# A helical minibinder against a PCYCGC domain protein

The target is a PCYCGC domain-containing protein from the Burkholderia cepacia complex, and its sequence here may be a single domain. The site is largely helical, with a hydrophobic center bordered by charged residues.

Target sequence: MQFPDIAVRHAYWVATQIPATLNKLYCWCGCENRGEHRSNLQCFEDKMAVSCPVCQGTAEIAYQMTQAGVRDAAKIQAAVDAKWAPKG

Starting binder, 93 residues: QQQTPQDDEQQDDIFIKLFKKALKKYKKKFKKLKKKKGHDSKEVKEEIKIIKIIIKIIEIALEIMEDDKKKLKKSSKKSKKLLKLKKKKKKKQ

In silico complex, binder last:
Amino acid sequence: MQFPDIAVRHAYWVATQIPATLNKLYCWCGCENRGEHRSNLQCFEDKMAVSCPVCQGTAEIAYQMTQAGVRDAAKIQAAVDAKWAPKG
Amino acid sequence: QQQTPQDDEQQDDIFIKLFKKALKKYKKKFKKLKKKKGHDSKEVKEEIKIIKIIIKIIEIALEIMEDDKKKLKKSSKKSKKLLKLKKKKKKKQ
Repeated sequence: MQFPDIAVRHAYWVATQIPATLNKLYCWCGCENRGEHRSNLQCFEDKMAVSCPVCQGTAEIAYQMTQAGVRDAAKIQAAVDAKWAPKG
Repeated sequence: QQQTPQDDEQQDDIFIKLFKKALKKYKKKFKKLKKKKGHDSKEVKEEIKIIKIIIKIIEIALEIMEDDKKKLKKSSKKSKKLLKLKKKKKKKQ
């Protein structure tokens, strides 16, 4: 039951449901900085997101806000930043 | 198909079904986009790129879940092997 965690399976599923939204979101996981921004969608292109709570949490924020009717990427990014961006 | 209630395989089965359904949906959409006689616009090219990413994500998710099933099977086999070895050791004494 614990492997993979339900949260992990749900996060990968979210990426299949709202891919355009996740592709607009910057992820604070710190795993990629090759002169291009890595989107939250790209975090799920490999198994790295399995052990990445920032990747999963960003997708979850996007999912919950989308379910609440908030689809504005800027508003979603603000919530992501509030939770996952470094404090200062 | 095993009918063992000891595992939460039904939860895994639900996600496997969801991912397979999504995979079928996106593969079908990919084929439709490639079949259209309408020329590849920038929008169509970008849509194809995104769909390829989504298909890859689904395949990774299914691989993760399949790997977990294999780990569970191997652990059970290892336990049975250990039990057999213990019985064999007893016999040798």

The binder's first helix lies along target Arg9, His10, Tyr12, Trp13 and Thr16. Its second helix shares part of that surface and extends to target Pro19, Leu41 and the stretch from Phe44 to Val50. Every structure, gain, loss and tie below is a computational estimate, not a measurement. Each candidate adds binder mutations to the reference, the best design so far, and is compared with it.

## Trp13 and the charged rim

What happens with L18I and K49R? Predicted affinity is lower. Binder Leu18 rests on target Trp13, whereas isoleucine, which branches nearer the backbone, hardly reaches the ring. Binder Arg49 only brushes target Asn23 and Gln42, where lysine had no lasting contact. The starting design remains the reference.

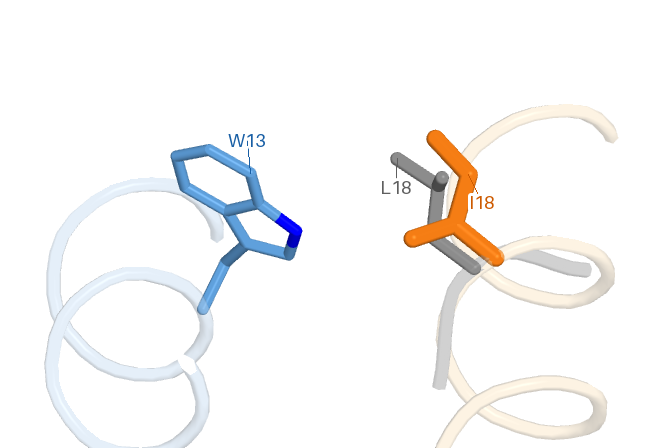
L18I beside target Trp13, with the old side chain in gray, the new one in orange and the target in blue. The close-ups each come from a single predicted structure, whose polar contacts are dashed; the text follows the consensus of the predictions, so the two can differ.

How does L18I fare alongside K74P? This candidate is also inferior by the score and is dropped. Binder Ile18 again falls short of target Trp13. Binder position 74 makes no stable contact either way, though proline could disturb its helix.

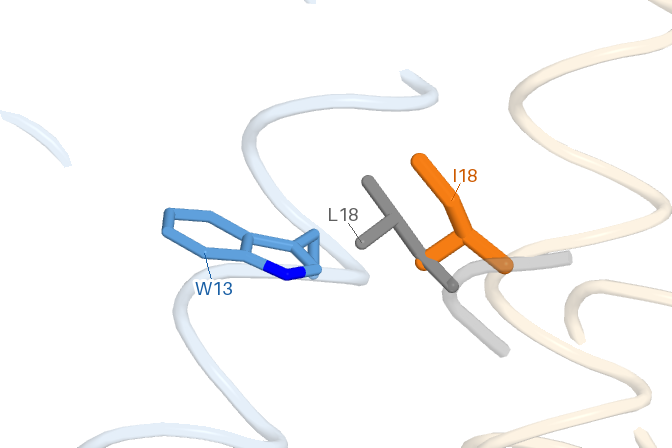
L18I and target Trp13.

What do D12N and E63K do? Predicted affinity is essentially unchanged, so neither is kept. The binder gives up salt bridges from Asp12 to target Arg9 and from Glu63 to target Lys47, along with some packing by its Ile60 and Ile64. Its new Asn12 settles against target Phe3. These bridges may be worth little, since water competes well for charged groups.

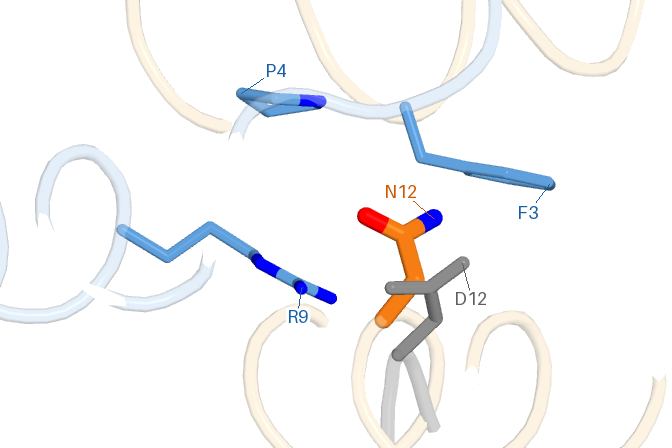
D12N with target Phe3, Pro4 and Arg9.

What is the effect of Q10I with K56R? The score is about level, and the reference stands. Binder position 10 stays out of steady contact, while position 56 merely grazes target Glu45 as either lysine or arginine.

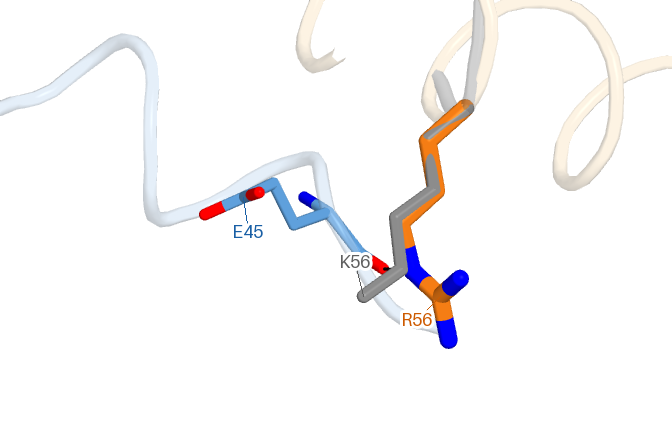
K56R near target Glu45.

How do F15Y and L18S compare? They are computed to be neutral and are not adopted. Binder Tyr15 preserves the phenylalanine's packing on target Arg9 and His10, adds a hydrogen bond to His10 and reaches target Trp13. Binder Ser18 replaces leucine's packing on Trp13 with a hydrogen bond. The new polar contacts may just offset the lost hydrophobic one.

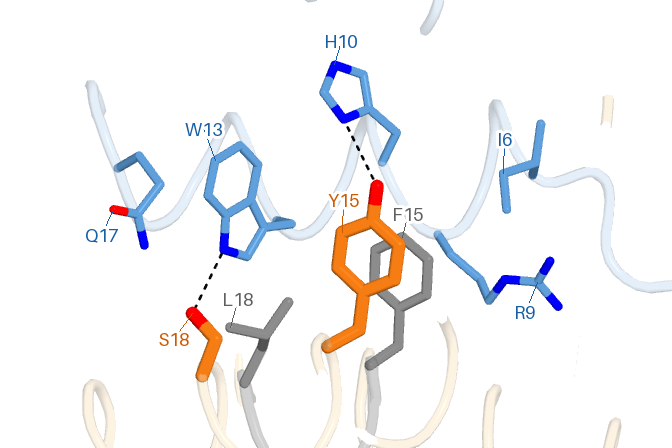
F15Y and L18S with target Ile6, Arg9, His10, Trp13 and Gln17.

## The hydrophobic center and its borders

What follows from F19W and I57K? Together they are predicted to destabilize the complex severely, and they are discarded. In the reference, binder Phe19 lies against target Tyr12, Trp13 and Thr16, and binder Ile57 nestles among target Ala15, Leu41, Phe44 and Glu45. The candidate cannot be placed reliably, so its contacts are unknown. Tryptophan may be too bulky, and lysine would bring a charge into a mostly nonpolar patch. Either could be responsible.

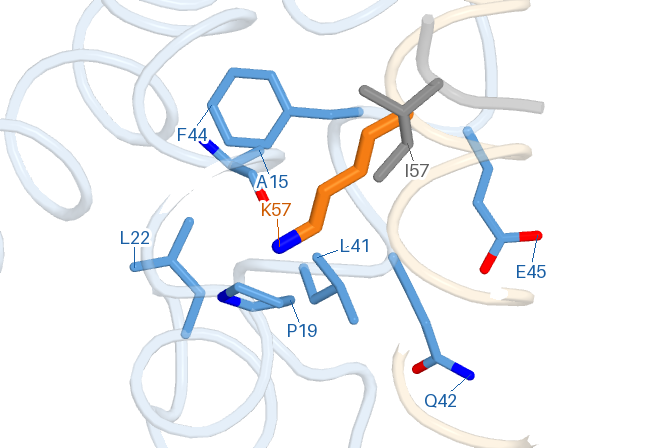
I57K, laid onto the reference pose, with target residues including Ala15, Leu41, Phe44 and Glu45.

What about Q11K and L18K? Predicted affinity hardly moves, and the reference is retained. Binder Lys11 makes firmer contact with target Ile6 than glutamine does. Binder Lys18 still lies on target Trp13, probably through its long hydrocarbon stem, so this position seems to tolerate a charged tip.

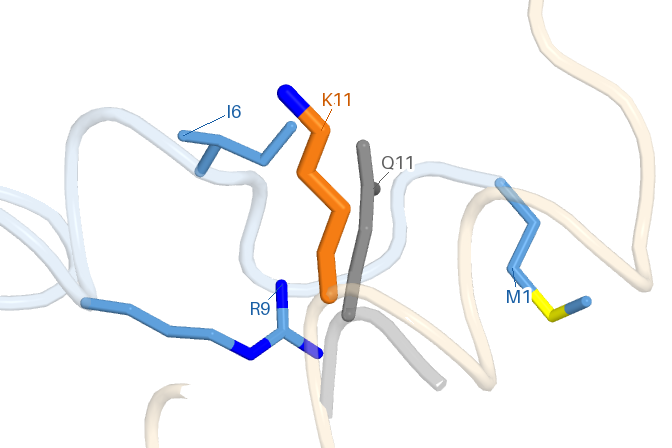
Q11K with target Met1, Ile6 and Arg9.

How does the complex respond to I57V and I64M? The result is a near tie, and neither carries forward. The shorter binder Val57 keeps only target Phe44 of isoleucine's partners. Binder Met64 holds on to target Tyr12, Lys47 and Val50 and also reaches Phe3, while binder Ile60 and Glu63 let go of Lys47. Methionine's reach may compensate for the losses.

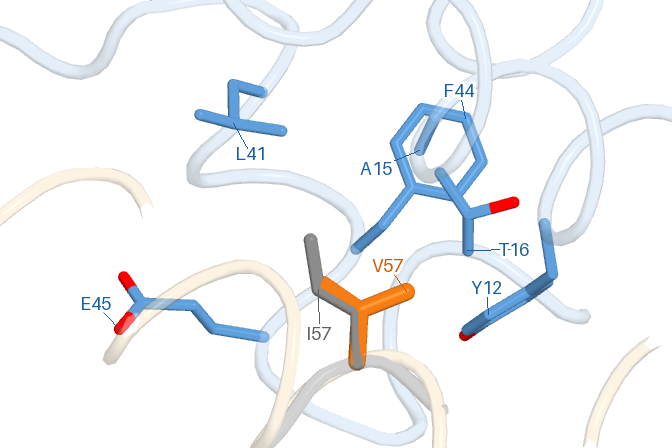
I57V with target Tyr12, Ala15, Thr16, Leu41, Phe44 and Glu45.

Where do D12H and D67T leave the design? It scores much as before, so the reference stays. Binder His12 trades the salt bridge to target Arg9 for packing on Phe3, and binder Thr67 abandons the bridge to target Lys47. Once more, these charge pairs appear dispensable.

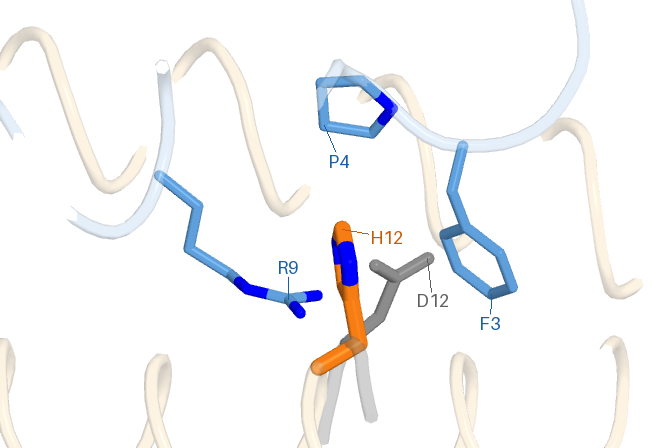
D12H with target Phe3, Pro4 and Arg9.

What comes of I58L with D67G? The pair is computed to be unfavorable and is set aside. Binder Leu58 touches target Thr16 as isoleucine does. Binder Gly67 loses the bridge to target Lys47, while binder Lys56 gains one to target Glu45. Since the threonine candidate loses the same bridge without penalty, likelier causes are glycine's weak helix preference or a subtly poorer fit of leucine.

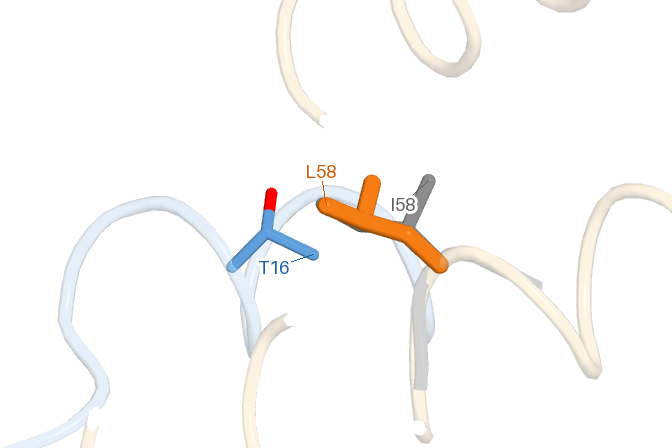
I58L against target Thr16.

How do D12Y, F15N and I64L perform? They make a poorer predicted binder and are not kept. Binder positions 12 and 15 lose their hold on target Arg9 and His10, and binder Leu64 retains target Val50 but not Tyr12 or Lys47. Binder Phe19 also slips off target Tyr12, and binder Asp67 loses its bridge. A new bridge from binder Lys56 to target Glu45 apparently cannot repay such widespread loss of packing.

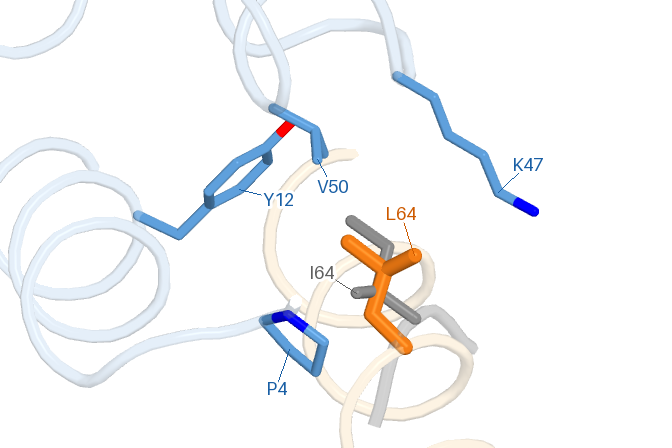
I64L with target Pro4, Tyr12, Lys47 and Val50.

What is the outcome of L18I, A22Q and K89I? Predicted affinity is lower, leaving the reference in place. Binder Gln22 adds a hydrogen bond to target Thr16 that alanine cannot make, and binder position 89 stays out of contact. Binder Ile18 again sits almost clear of target Trp13, which may outweigh the new bond.

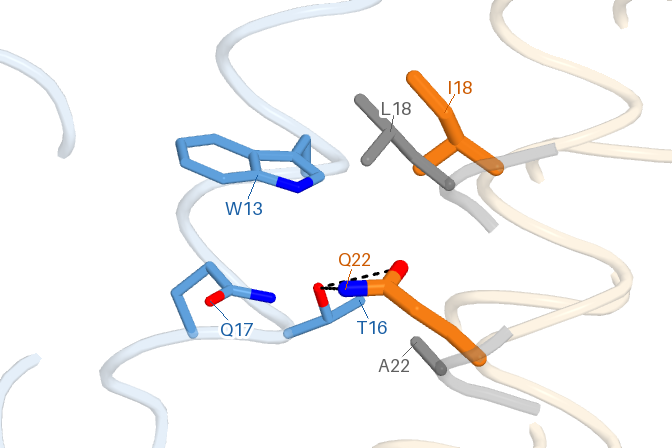
A22Q and L18I with target Trp13, Thr16 and Gln17.

## From Thr16 and Pro19 across to Lys47

What do T4Q, K45I and I54T bring? This candidate is superior by the score and becomes the reference. Binder positions 4 and 45 have no steady contacts before or after. Binder Thr54 keeps isoleucine's partners, target Thr16 and Pro19. Nearby, binder Tyr26 now packs against Thr16, and binder Ile50 against target Pro19 and Ala20. The smaller threonine may let its neighbors approach, though no mutation can be credited alone.

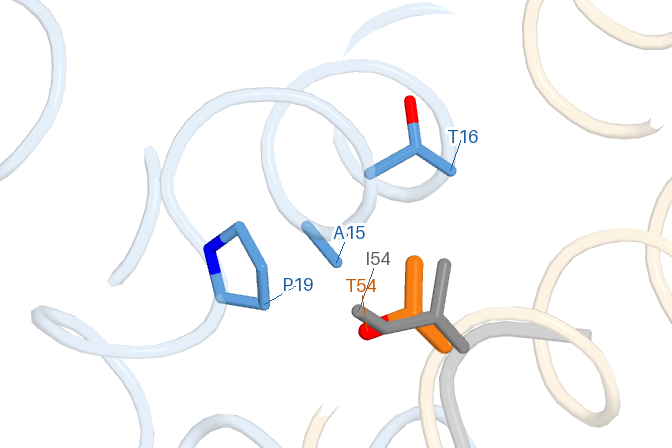
I54T with target Ala15, Thr16 and Pro19.

How do L18M, Y26W and L72R fare? Their computed effect is negligible, and they are left out. Binder Met18 maintains contact with target Trp13. Binder Trp26 keeps tyrosine's hydrogen bond to the backbone of target Thr16 but moves its packing from Thr16 to Pro19. Binder Arg72 gives up only leucine's faint touch on target Phe3. The main interactions thus survive.

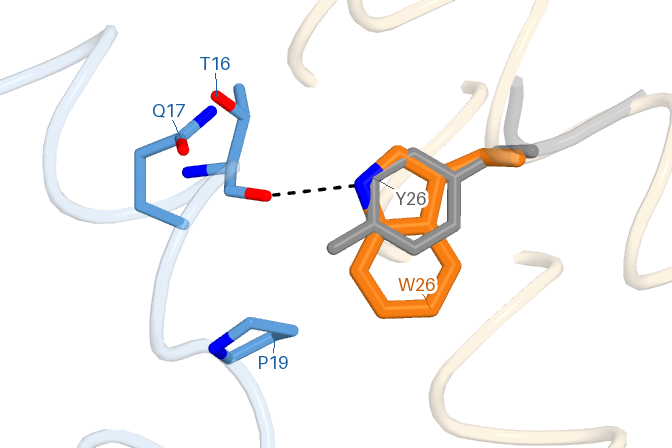
Y26W with target Thr16, Gln17 and Pro19.

What happens with D8I and I50V? They are predicted to stabilize the complex, and both enter the reference. Binder Asp8 lies against target Phe3, whereas Ile8 meets target Pro4, plausibly a gain because a nonpolar side chain suits this nonpolar loop. Binder Val50 keeps target Pro19 and releases Ala20. Their separate contributions are unknown.

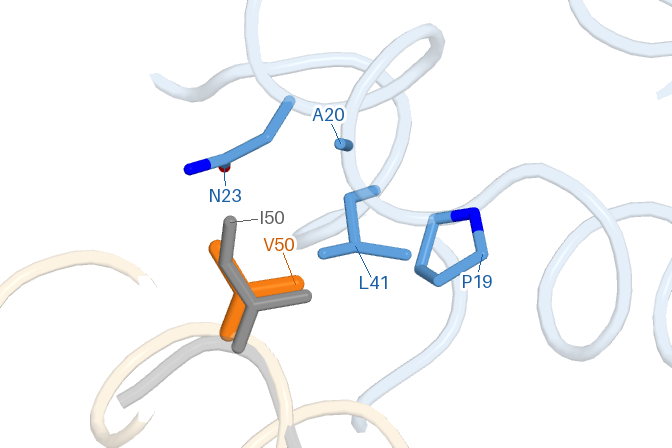
I50V with target Pro19, Ala20, Asn23 and Leu41.

What does K56R do together with L62A? Predicted affinity is higher, and this candidate takes over as the reference. Binder Arg56 touches target Glu45 less than lysine does, and binder position 62 makes no stable contact in either form. Elsewhere, binder Tyr26 gains target Pro19 and binder Ile60 gains Glu45. The mutated residues' own contacts do not explain the result. Alanine may let the helices settle differently, but that is not tested separately.

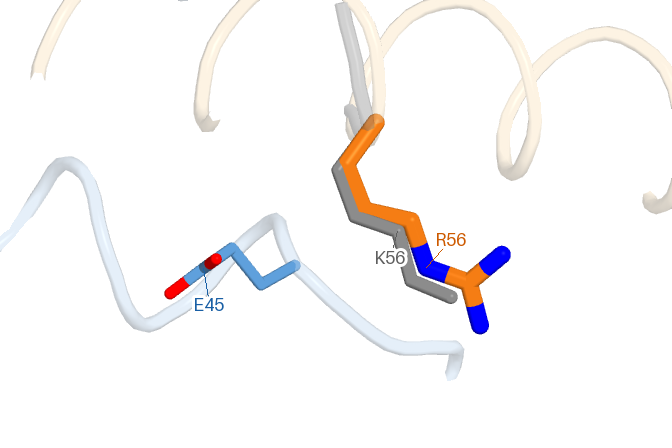
K56R beside target Glu45.

How do Q11H, L18I and D67E compare? The candidate is a poorer predicted binder and is dropped. Binder His11 preserves the contact with target Ile6, and binder Glu67 the bridge to target Lys47. The evident loss is again between binder Ile18 and target Trp13. Every candidate with L18I scores lower, while those whose serine, lysine or methionine still engages the ring hold level. This implicates isoleucine, although it never appears alone.

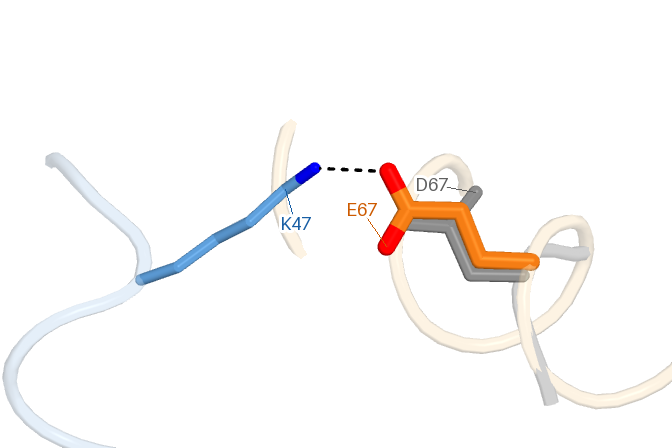
D67E and target Lys47.

What results from I58A and E63S? They are computed to be unfavorable, and the reference holds. Binder Ala58 scarcely reaches target Thr16, and binder Ser63 loses both packing and the salt bridge with target Lys47. Contacts with target Phe3, Pro4 and Glu45 also lapse, despite gains at Arg9 and Trp13. Because the earlier E63K candidate is neutral, shortening position 58 is the likelier cause.

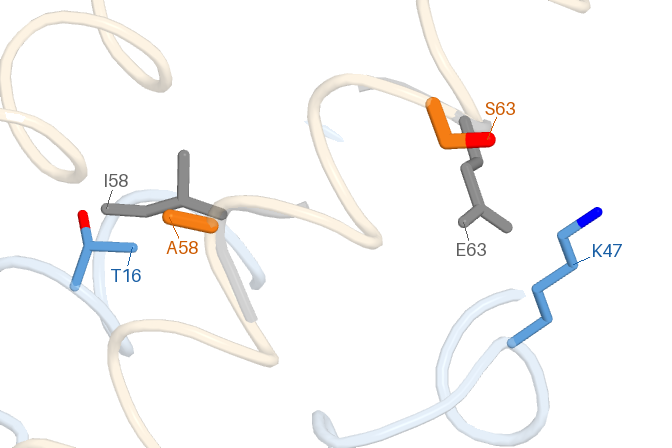
I58A and E63S with target Thr16 and Lys47.

## The whole interface

The best design carries T4Q, D8I, K45I, I50V, I54T, K56R and L62A. It is far superior to the start by the score, and its interface is predicted with confidence.

Final sequence: QQQQPQDIEQQDDIFIKLFKKALKKYKKKFKKLKKKKGHDSKEVIEEIKVIKITIRIIEIAAEIMEDDKKKLKKSSKKSKKLLKLKKKKKKKQ

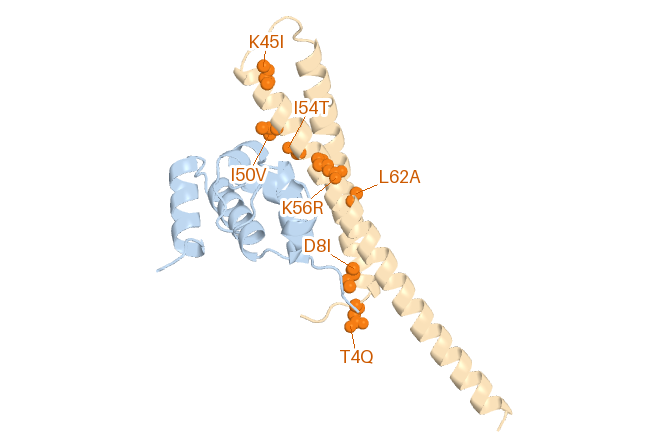
The final complex, with the target in pale blue, the binder in pale orange and side chains that differ from the start as orange spheres.

The predictions favor a nonpolar center, with binder Phe19 on target Tyr12, Trp13 and Thr16, Ile57 by target Leu41 and Phe44, and Ile58 on Thr16. Binder Ile60 and Ile64 cover target Tyr12 and Lys47, with methionine a plausible alternative at 64. Binder positions 15 and 26 suit aromatic rings, the latter also hydrogen bonding to the backbone of target Thr16. Position 18 appears to need a side chain that engages target Trp13.

At the edges, the favored design puts compact Val50 and Thr54 beside target Pro19, and nonpolar Ile8 on target Phe3 and Pro4. Salt bridges from binder positions 12, 63 and 67 seem replaceable. The computed results argue most strongly against combining F19W with I57K, and consistently against L18I. They also suggest caution with replacing binder Ile58, putting glycine or proline in the second helix, or stripping packing from positions 15 and 64 together.